The target is a DUF1330 domain-containing protein from Pseudomonadota.

Target sequence: MSTNSCQALVQLFLPVYGNDGKAFPRAMFDAVRDELTEEFGGATAFAHSPAVGAWEDDDGDVCRDDVILYEVMADTLDREWWQGYRKTLEARFEQEEILLRATAVERL

Starting nanobody (VHH), numbered sequentially along the chain: QVQLQESGGGLVQAGGSLRLSCAASGYSVSDYETGWYRQAPGKEREFVAAIVDEEETYYADSVKGRFTISRDNAKNTVYLQMNSLKPEDTAVYYCAASSSDSPFDDYWGQGTQVTVSS

A model of the two together, with the target as the first chain:
């Protein structure tokens, strides 16, 4: 059994809608997916676009809270890179705070 | 019914230029984001460029300064001008349309092959 407890699942949450109630262009989300794929490898980067519609439809008043979830499996957690990337995305998506969290995982 | 048709692909030598066209029917290109994507054999489809309006365009880093996206609302067509082509630009190029209300309900064309020989 591998003892690699240093692997991390990094979750990045981006808003679908801006402050004006309109969705950000699809190109912005595609760019994030491609950037993460280039940095961490295509097999470890995930974009969860189907989840957007599911929780958006439950009561209709939460469309502004819809998010896109990106998941990255990283062999090591580079905290400085992720903090810089988050700041870049906060500027790009006009957000004061983007949720970014990491969980230690064991690959089986 | 919404349809997108790419054209303008072909074989070109490295350093050359091509212009791809994405002709749309069933909607107005001025109401949608139009993007260009490409897929090389054995690779994932990747973003190339997108236009939301004349002042809002996006480019992948790998094509910035070489590719220019534009649109002609009267012809209901979006263009991708590709200059300084490299062999790594070889791929099938697709155009896709997305609305600001539902950006993940895309319409896609069938693709056009671009081959850049060294």
């Amino acid at each position: 059994m591998s003892t690699n407890s240093c692997q991390a699942l990094v979750q990045l949450f981006l808003p679908v809608y801006g402050n004006d109630g309109k969705a950000f262009p699809r190109a912005m989300f595609d760019a994030v997916r491609d950037e993460l794929t280039e940095e961490f490898g295509g097999a470890t980067a995930f974009a969860h676009s189907p989840a957007v519609g599911a929780w958006e439809d439950d009561d209709g008043d939460v469309c502004r809270d819809d998010v896109i979830l990106y998941e990255v499996m990283a062999d090591t957690l580079d905290r400085e890179w992720w903090q810089g990337y988050r700041k870049t995305l906060e500027a790009r998506f006009e957000q004061e705070e983007i949720l970014l969290r990491a969980t230690a995982v064991e690959r089986l | 019914q919404v349809q997108l048709q790419e054209s303008g692909g072909g074989l070109v030598q490295a350093g050359g230029s091509l212009r791809l066209s994405c002709a749309a029917s069933g909607y107005s290109v001025s109401d949608y984001e139009t993007g260009w994507y490409r897929q090389a054999p054995g690779k994932e489809r990747e973003f190339v460029a997108a236009i939301v309006d004349e002042e809002e365009t996006y480019y992948a880093d790998s094509v910035k300064g070489r590719f220019t996206i534009s649109r002609d609302n009267a012809k209901n067509t979006v263009y991708l001008q590709m200059n300084s082509l490299k062999p790594e630009d070889t791929a099938v190029y697709y155009c896709a349309a997305s609305s600001s209300d539902s950006p993940f309900d895309d319409y896609w064309g069938q693709g056009t092959q671009v081959t850049v020989s060294s």

All structures and binding outcomes described here come from computation, and none has been measured.

The first mutant, S98E, is predicted to bind much more weakly than the starting design. S98 lies in the binder's CDR3 and only grazes R26, a helical residue of the target. A glutamate beside an arginine might look like a ready-made salt bridge, but the mutant cannot be placed on the target with confidence. One possible reason is that the binder's D106 already pairs with R26, so a second carboxylate could crowd that pair. The starting sequence remains the working design.

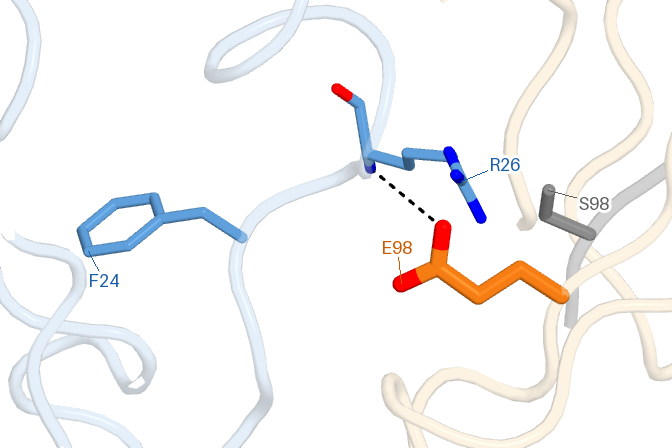
S98E is shown near target F24 and R26, with the old side chain in gray, the new one in orange and target residues in blue. Only one of the repeated predictions is pictured each time, with dashes for its possible hydrogen bonds; the description keeps to bonds found in a majority of the models.

E56R+D101F is expected to reduce affinity. Both original residues sit at the edge of the interface: E56 in CDR2 brushes target P25, and D101 in CDR3 brushes target Y17. The substitutions remove negative charge and add bulk, and no reliable binding mode emerges. The old contacts are too faint to explain the loss or to say which change causes it, and neither is kept.

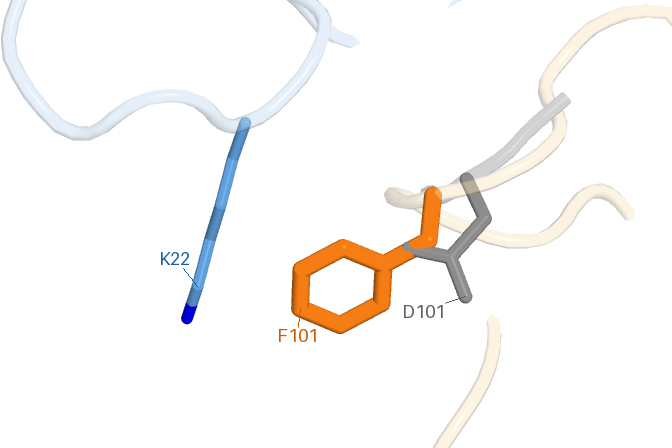
The binder's D101F substitution is shown with target K22.

S98D+F104M is predicted to be severely damaging. Position 98 again receives an acid beside target R26. Meanwhile CDR3 loses F104, whose ring rests against R26, F29 and the strand residue I68 of the target. Methionine is also hydrophobic, but it is flexible and lacks a flat aromatic face. The mutant's placement is uncertain, and it is set aside. Since an acid at 98 is already costly alone, this result cannot tell us whether methionine could stand in for F104.

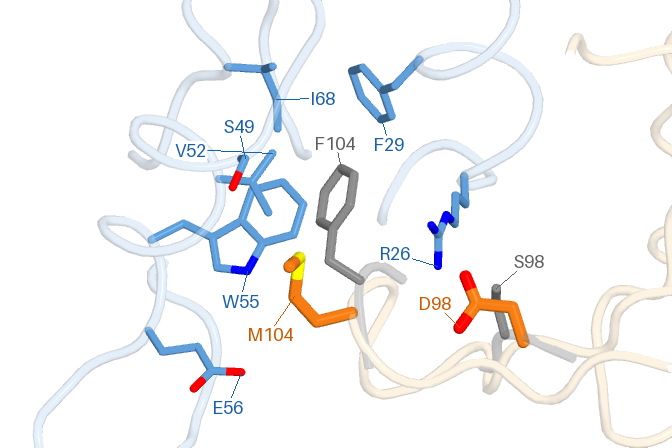
F104M and S98D are shown with target R26, F29, S49, V52, W55, E56 and I68.

D53S+S98R is predicted to strengthen binding. Position 53, in CDR2, has no lasting contact with the target as either aspartate or serine. At 98, the light touch of serine gives way to an arginine lying against target R26, which brings like charges close together. Arginines can stack, and the nearby acid D106 may offset the repulsion. The gain could also come from removing the charge at 53, so neither substitution gets sole credit. Both enter the working design.

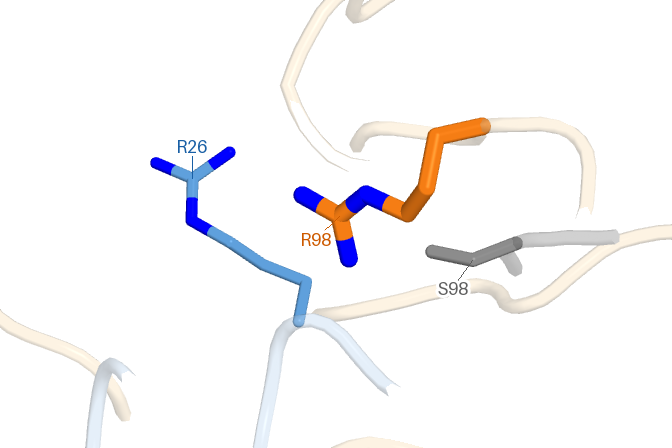
The binder's S98R substitution is shown beside target R26.

With E56K+S100I, affinity is expected to fall sharply. In the working design, E56 just reaches target P25, and S100 in CDR3 just reaches target A23. Neither replacement holds a contact, and the binder shifts on the target. The larger losses are further along CDR3: P103 gives up its backbone hydrogen bond to target R26, and F104 comes away from target R26 and F29. A branched isoleucine may disturb the loop's shape, though the lysine could contribute too. The pair is discarded.

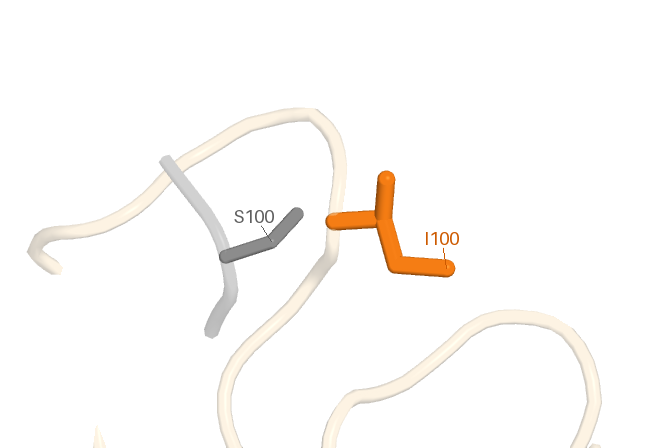
The binder's S100I substitution is shown, with no target residue close enough to be drawn.

S100L on its own is predicted to weaken binding. The leucine loses the faint contact that serine makes with target A23, and the binder again shifts. P103 loses its backbone hydrogen bond to target R26, while F104 leaves target V16 and R26. In this sequence, which has arginine at 98 and serine at 102, a larger side chain at 100 seems to unsettle the part of CDR3 that grips the target. The working design keeps S100.

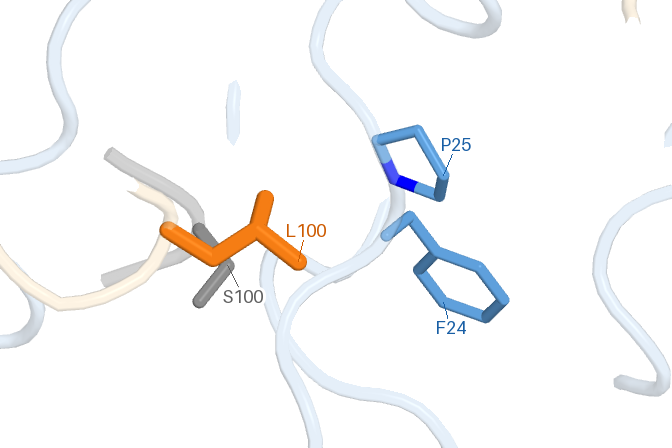
The binder's S100L substitution is shown with target F24 and P25.

Y58S+S100A is predicted to bind far more weakly. Y58, in CDR2, lays its ring against A27 and M28 of the target helix, a nonpolar surface that a short, polar serine could hardly cover. Alanine at 100 removes only a hydroxyl from a residue at the fringe of target A23. The modelling finds no convincing arrangement for this complex. Loss of the tyrosine is the more plausible cause, although the two changes are not separated, and neither is carried forward.

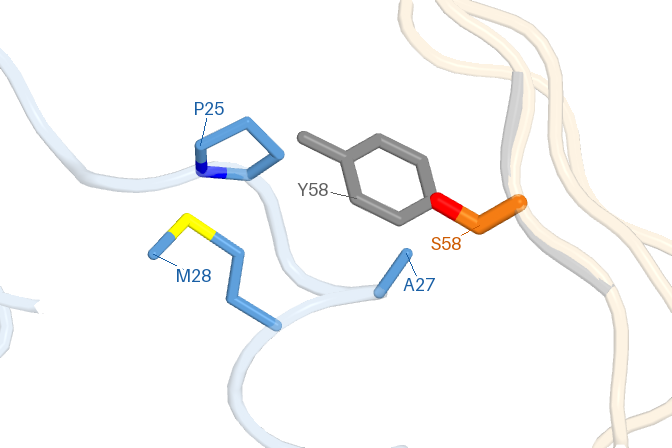
Y58S is shown with target P25, A27 and M28, with the mutant laid onto the working design's pose.

D106S is expected to reduce affinity. The CDR3 aspartate forms a salt bridge with target R26, whereas serine, shorter and uncharged, only skims it. The backbone hydrogen bond between the binder's P103 and R26 disappears as well. This single substitution suggests that D106 both balances the arginine's charge and helps hold it where the rest of the loop can engage it. D106 stays.

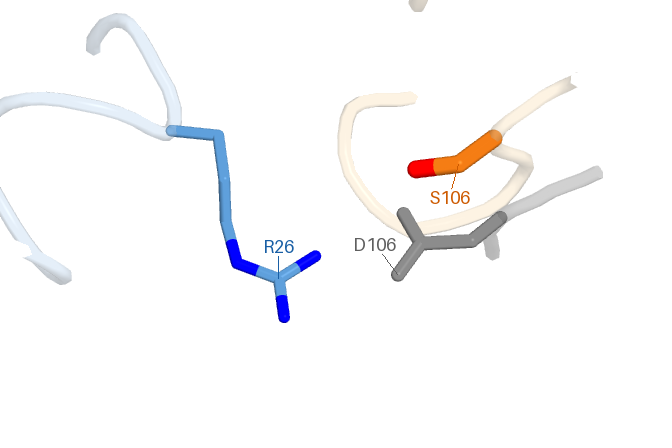
The binder's D106S substitution is shown beside target R26.

R98S+S102N is predicted to bind more tightly than the working design. Restoring serine at 98 gives up the close contact with target R26 but also removes the positive charge next to it. Position 102 in CDR3, previously out of steady contact, now lightly touches target Y17 and P50 as an asparagine. Its neighbor P103 gains contact with target R26 and F29. Relief of repulsion and a better-seated loop are both reasonable explanations, and either way arginine at 98 is not required. The working design now differs from the start by D53S+S102N.

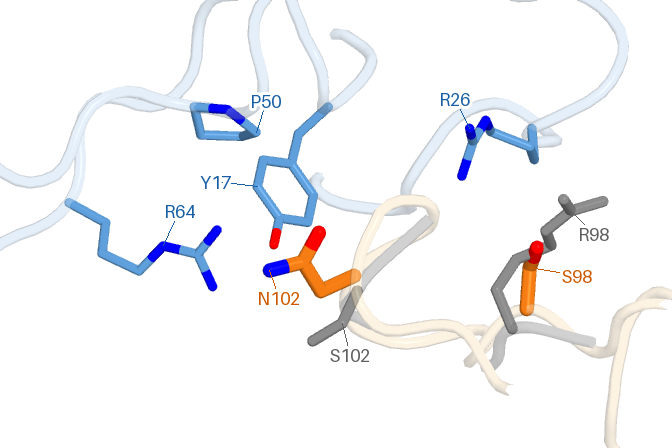
S102N and R98S are shown with target Y17, R26, P50 and R64.

A large loss of affinity is expected for E33R+P103G. E33, in CDR1, lies against target P25 and R26 and hydrogen bonds to the backbone of target R26 and A27. These residues begin a helix, where exposed backbone NH groups suit a carboxylate and offer little to an arginine, itself a hydrogen bond donor. P103 contacts target V16, A23, R26 and F29 and makes a backbone hydrogen bond to R26. Glycine removes both its ring and its rigidity. No dependable pose is found, and either change could be responsible, so both are dropped.

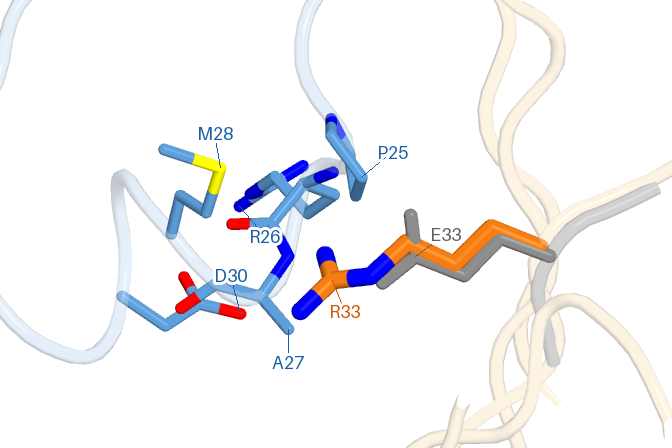
E33R is shown with target P25, R26, A27, M28 and D30, with the mutant laid onto the working design's pose.

V52I+N102R is predicted to be damaging. In CDR2, isoleucine sits against target P25 just as valine does. In CDR3, arginine loses the light contacts that N102 makes with target Y17 and P50. The adjacent binder residues suffer too: D101 loses a backbone hydrogen bond to target Y17, and P103 loses both its backbone hydrogen bond and its packing with target R26. The location of these losses points toward N102R, without clearing V52I. The working design is unchanged.

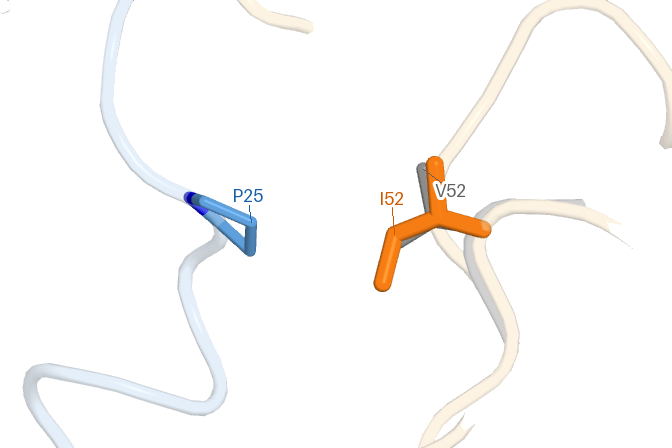
The binder's V52I substitution is shown beside target P25.

S100L, made now in the D53S+S102N background, is expected to enhance affinity. Leucine grazes target A23 much as serine does, so direct contacts do not explain the gain. The same substitution was unfavorable when the binder had R98 and S102. With S98 and N102, the loop may adopt a shape that accommodates the larger side chain. A substitution's effect can therefore depend on its neighbors, even to the point of reversing. L100 joins the working design.

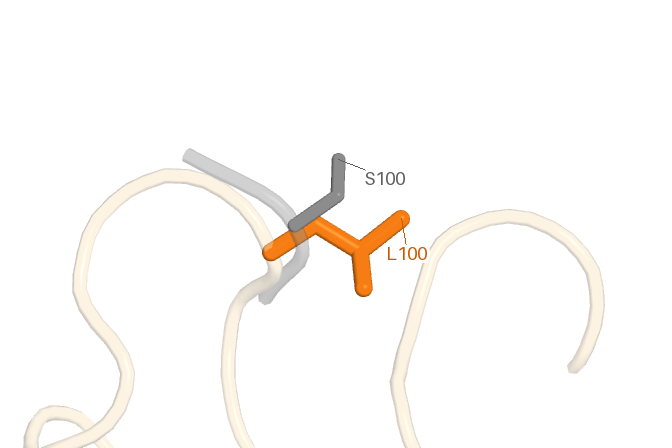
S100L is shown in the D53S+S102N background, with no target residue close enough to be drawn.

V52G is predicted to weaken binding. Valine gives target P25 a small hydrophobic surface to rest against, and glycine, with no side chain, loses that contact. A backbone hydrogen bond appears between the binder's framework residue R45 and target R33, but it evidently does not compensate. The likely lesson is that even modest nonpolar coverage of P25 is useful. V52 is retained.

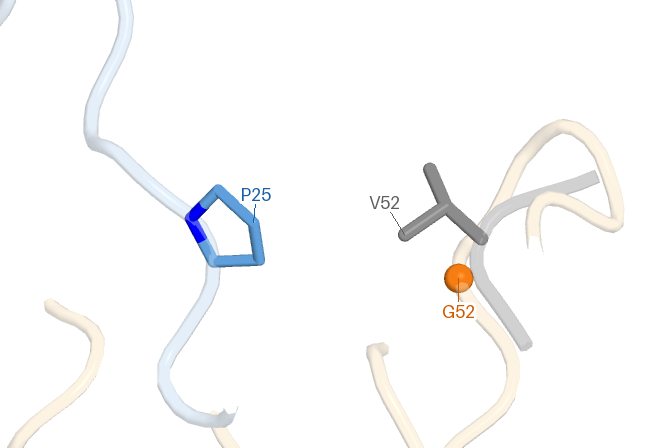
The binder's V52G substitution is shown beside target P25.

The mutant Y58N+L100M is predicted to bind more weakly. Y58 spans target P25, A27 and M28, while the smaller, more polar asparagine reaches only A27. Methionine at 100 keeps the same marginal contact with target A23 that leucine has. The visible loss is thus at 58, consistent with the earlier serine mutant, though both results involve a change at 100 as well. Y58 and L100 remain in place.

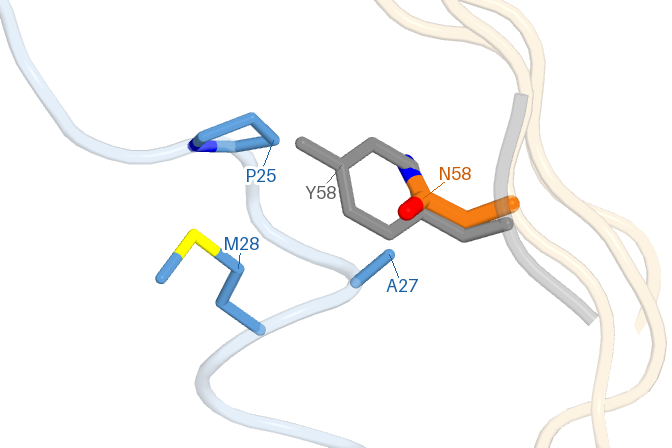
The binder's Y58N substitution is shown with target P25, A27 and M28.

E33R+F104G is predicted to weaken binding greatly. It removes the carboxylate at the start of the target helix together with the ring that covers target R26, F29 and I68. The binder adopts a different pose, in which its R33 contacts and hydrogen bonds to target T44 and forms a salt bridge with target E71. Its G104 makes a backbone-to-backbone hydrogen bond with target A45. These attractive-looking contacts belong to a much less favorable arrangement, and the mutant is not kept.

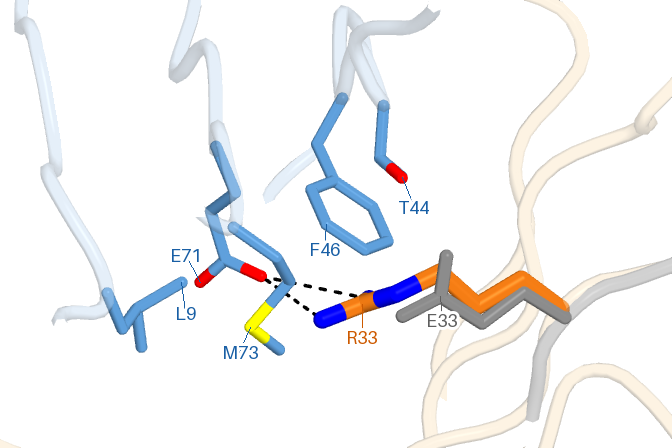
E33R is shown with target L9, T44, F46, E71 and M73, with the working design laid onto the mutant's pose.

E33Y+F104T is expected to reduce affinity drastically. Tyrosine is bulky and neutral, a poor substitute for glutamate against the backbone of target R26 and A27. Threonine is probably too small and polar to cover target F29 and I68 as F104 does. The mutant has no well-defined position on the target, and the damage cannot be divided between the substitutions. Neither is adopted.

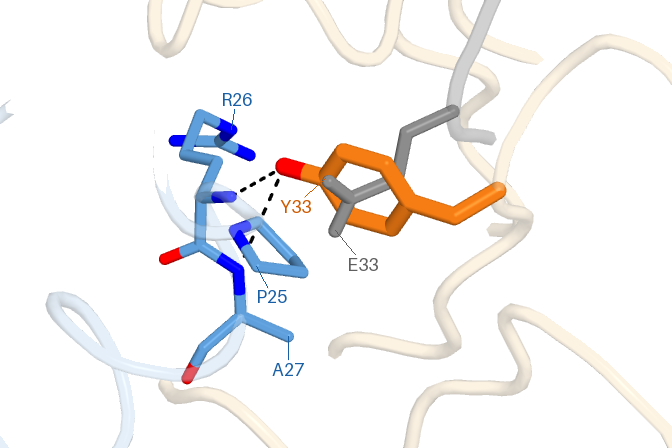
The binder's E33Y substitution is shown with target P25, R26 and A27.

For D101T+F104G, much weaker binding is predicted. D101 makes a backbone hydrogen bond to target Y17, which is lost with threonine. Glycine at 104 keeps none of the phenylalanine's contacts with target R26, F29 and I68, and the neighboring P103 pulls away from target V16 and R26. Here E33 is intact, so it cannot hold the interface against these CDR3 changes. The result fits an anchoring role for F104, although D101T may share the blame. The working design stands.

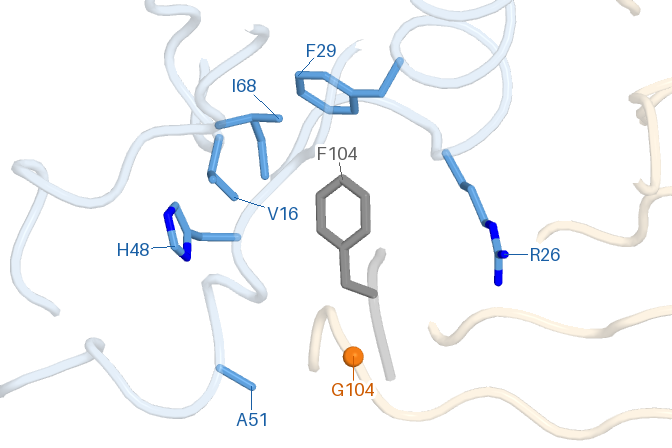
The binder's F104G substitution is shown with target V16, R26, F29, H48, A51 and I68.

The best design overall carries D53S+S100L+S102N. It is predicted to bind much more tightly than the start, with moderate confidence in the modelled interface.

Final sequence: QVQLQESGGGLVQAGGSLRLSCAASGYSVSDYETGWYRQAPGKEREFVAAIVSEEETYYADSVKGRFTISRDNAKNTVYLQMNSLKPEDTAVYYCAASSLDNPFDDYWGQGTQVTVSS

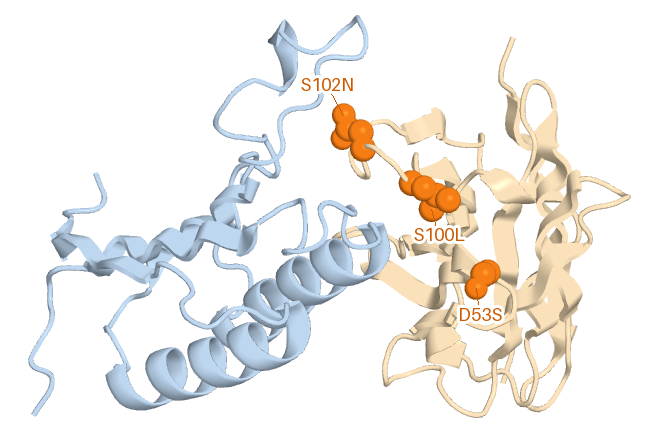
The whole final complex is shown with the target in pale blue, the binder in pale orange and the side chains that differ from the start as orange spheres.

The predictions favor a binder built around target R26 and the helix it begins. On the binder, that means an acid at 106 to pair with R26, a glutamate at 33 to meet the backbone of R26 and A27, and a proline and phenylalanine at 103 and 104 to cover the patch formed by target V16, A23, R26, F29 and I68. A small hydrophobic residue at 52 and an aromatic ring at 58 suit target P25, A27 and M28. Single substitutions support the roles of V52 and D106, while the case for the others rests on contacts and paired changes. The binder's framework residues Y37 and F47 also meet the helix around target D30, but are never varied.

The favored changes lie outside this core: serine at 53, asparagine at 102, and leucine at 100 when accompanied by S98 and N102. The predictions argue against an acid at 98, against stripping away the side chains at 52, 58, 104 or 106, and against replacing E33 with a basic or bulky residue. They also discourage CDR3 changes that pull P103 and F104 away from target R26.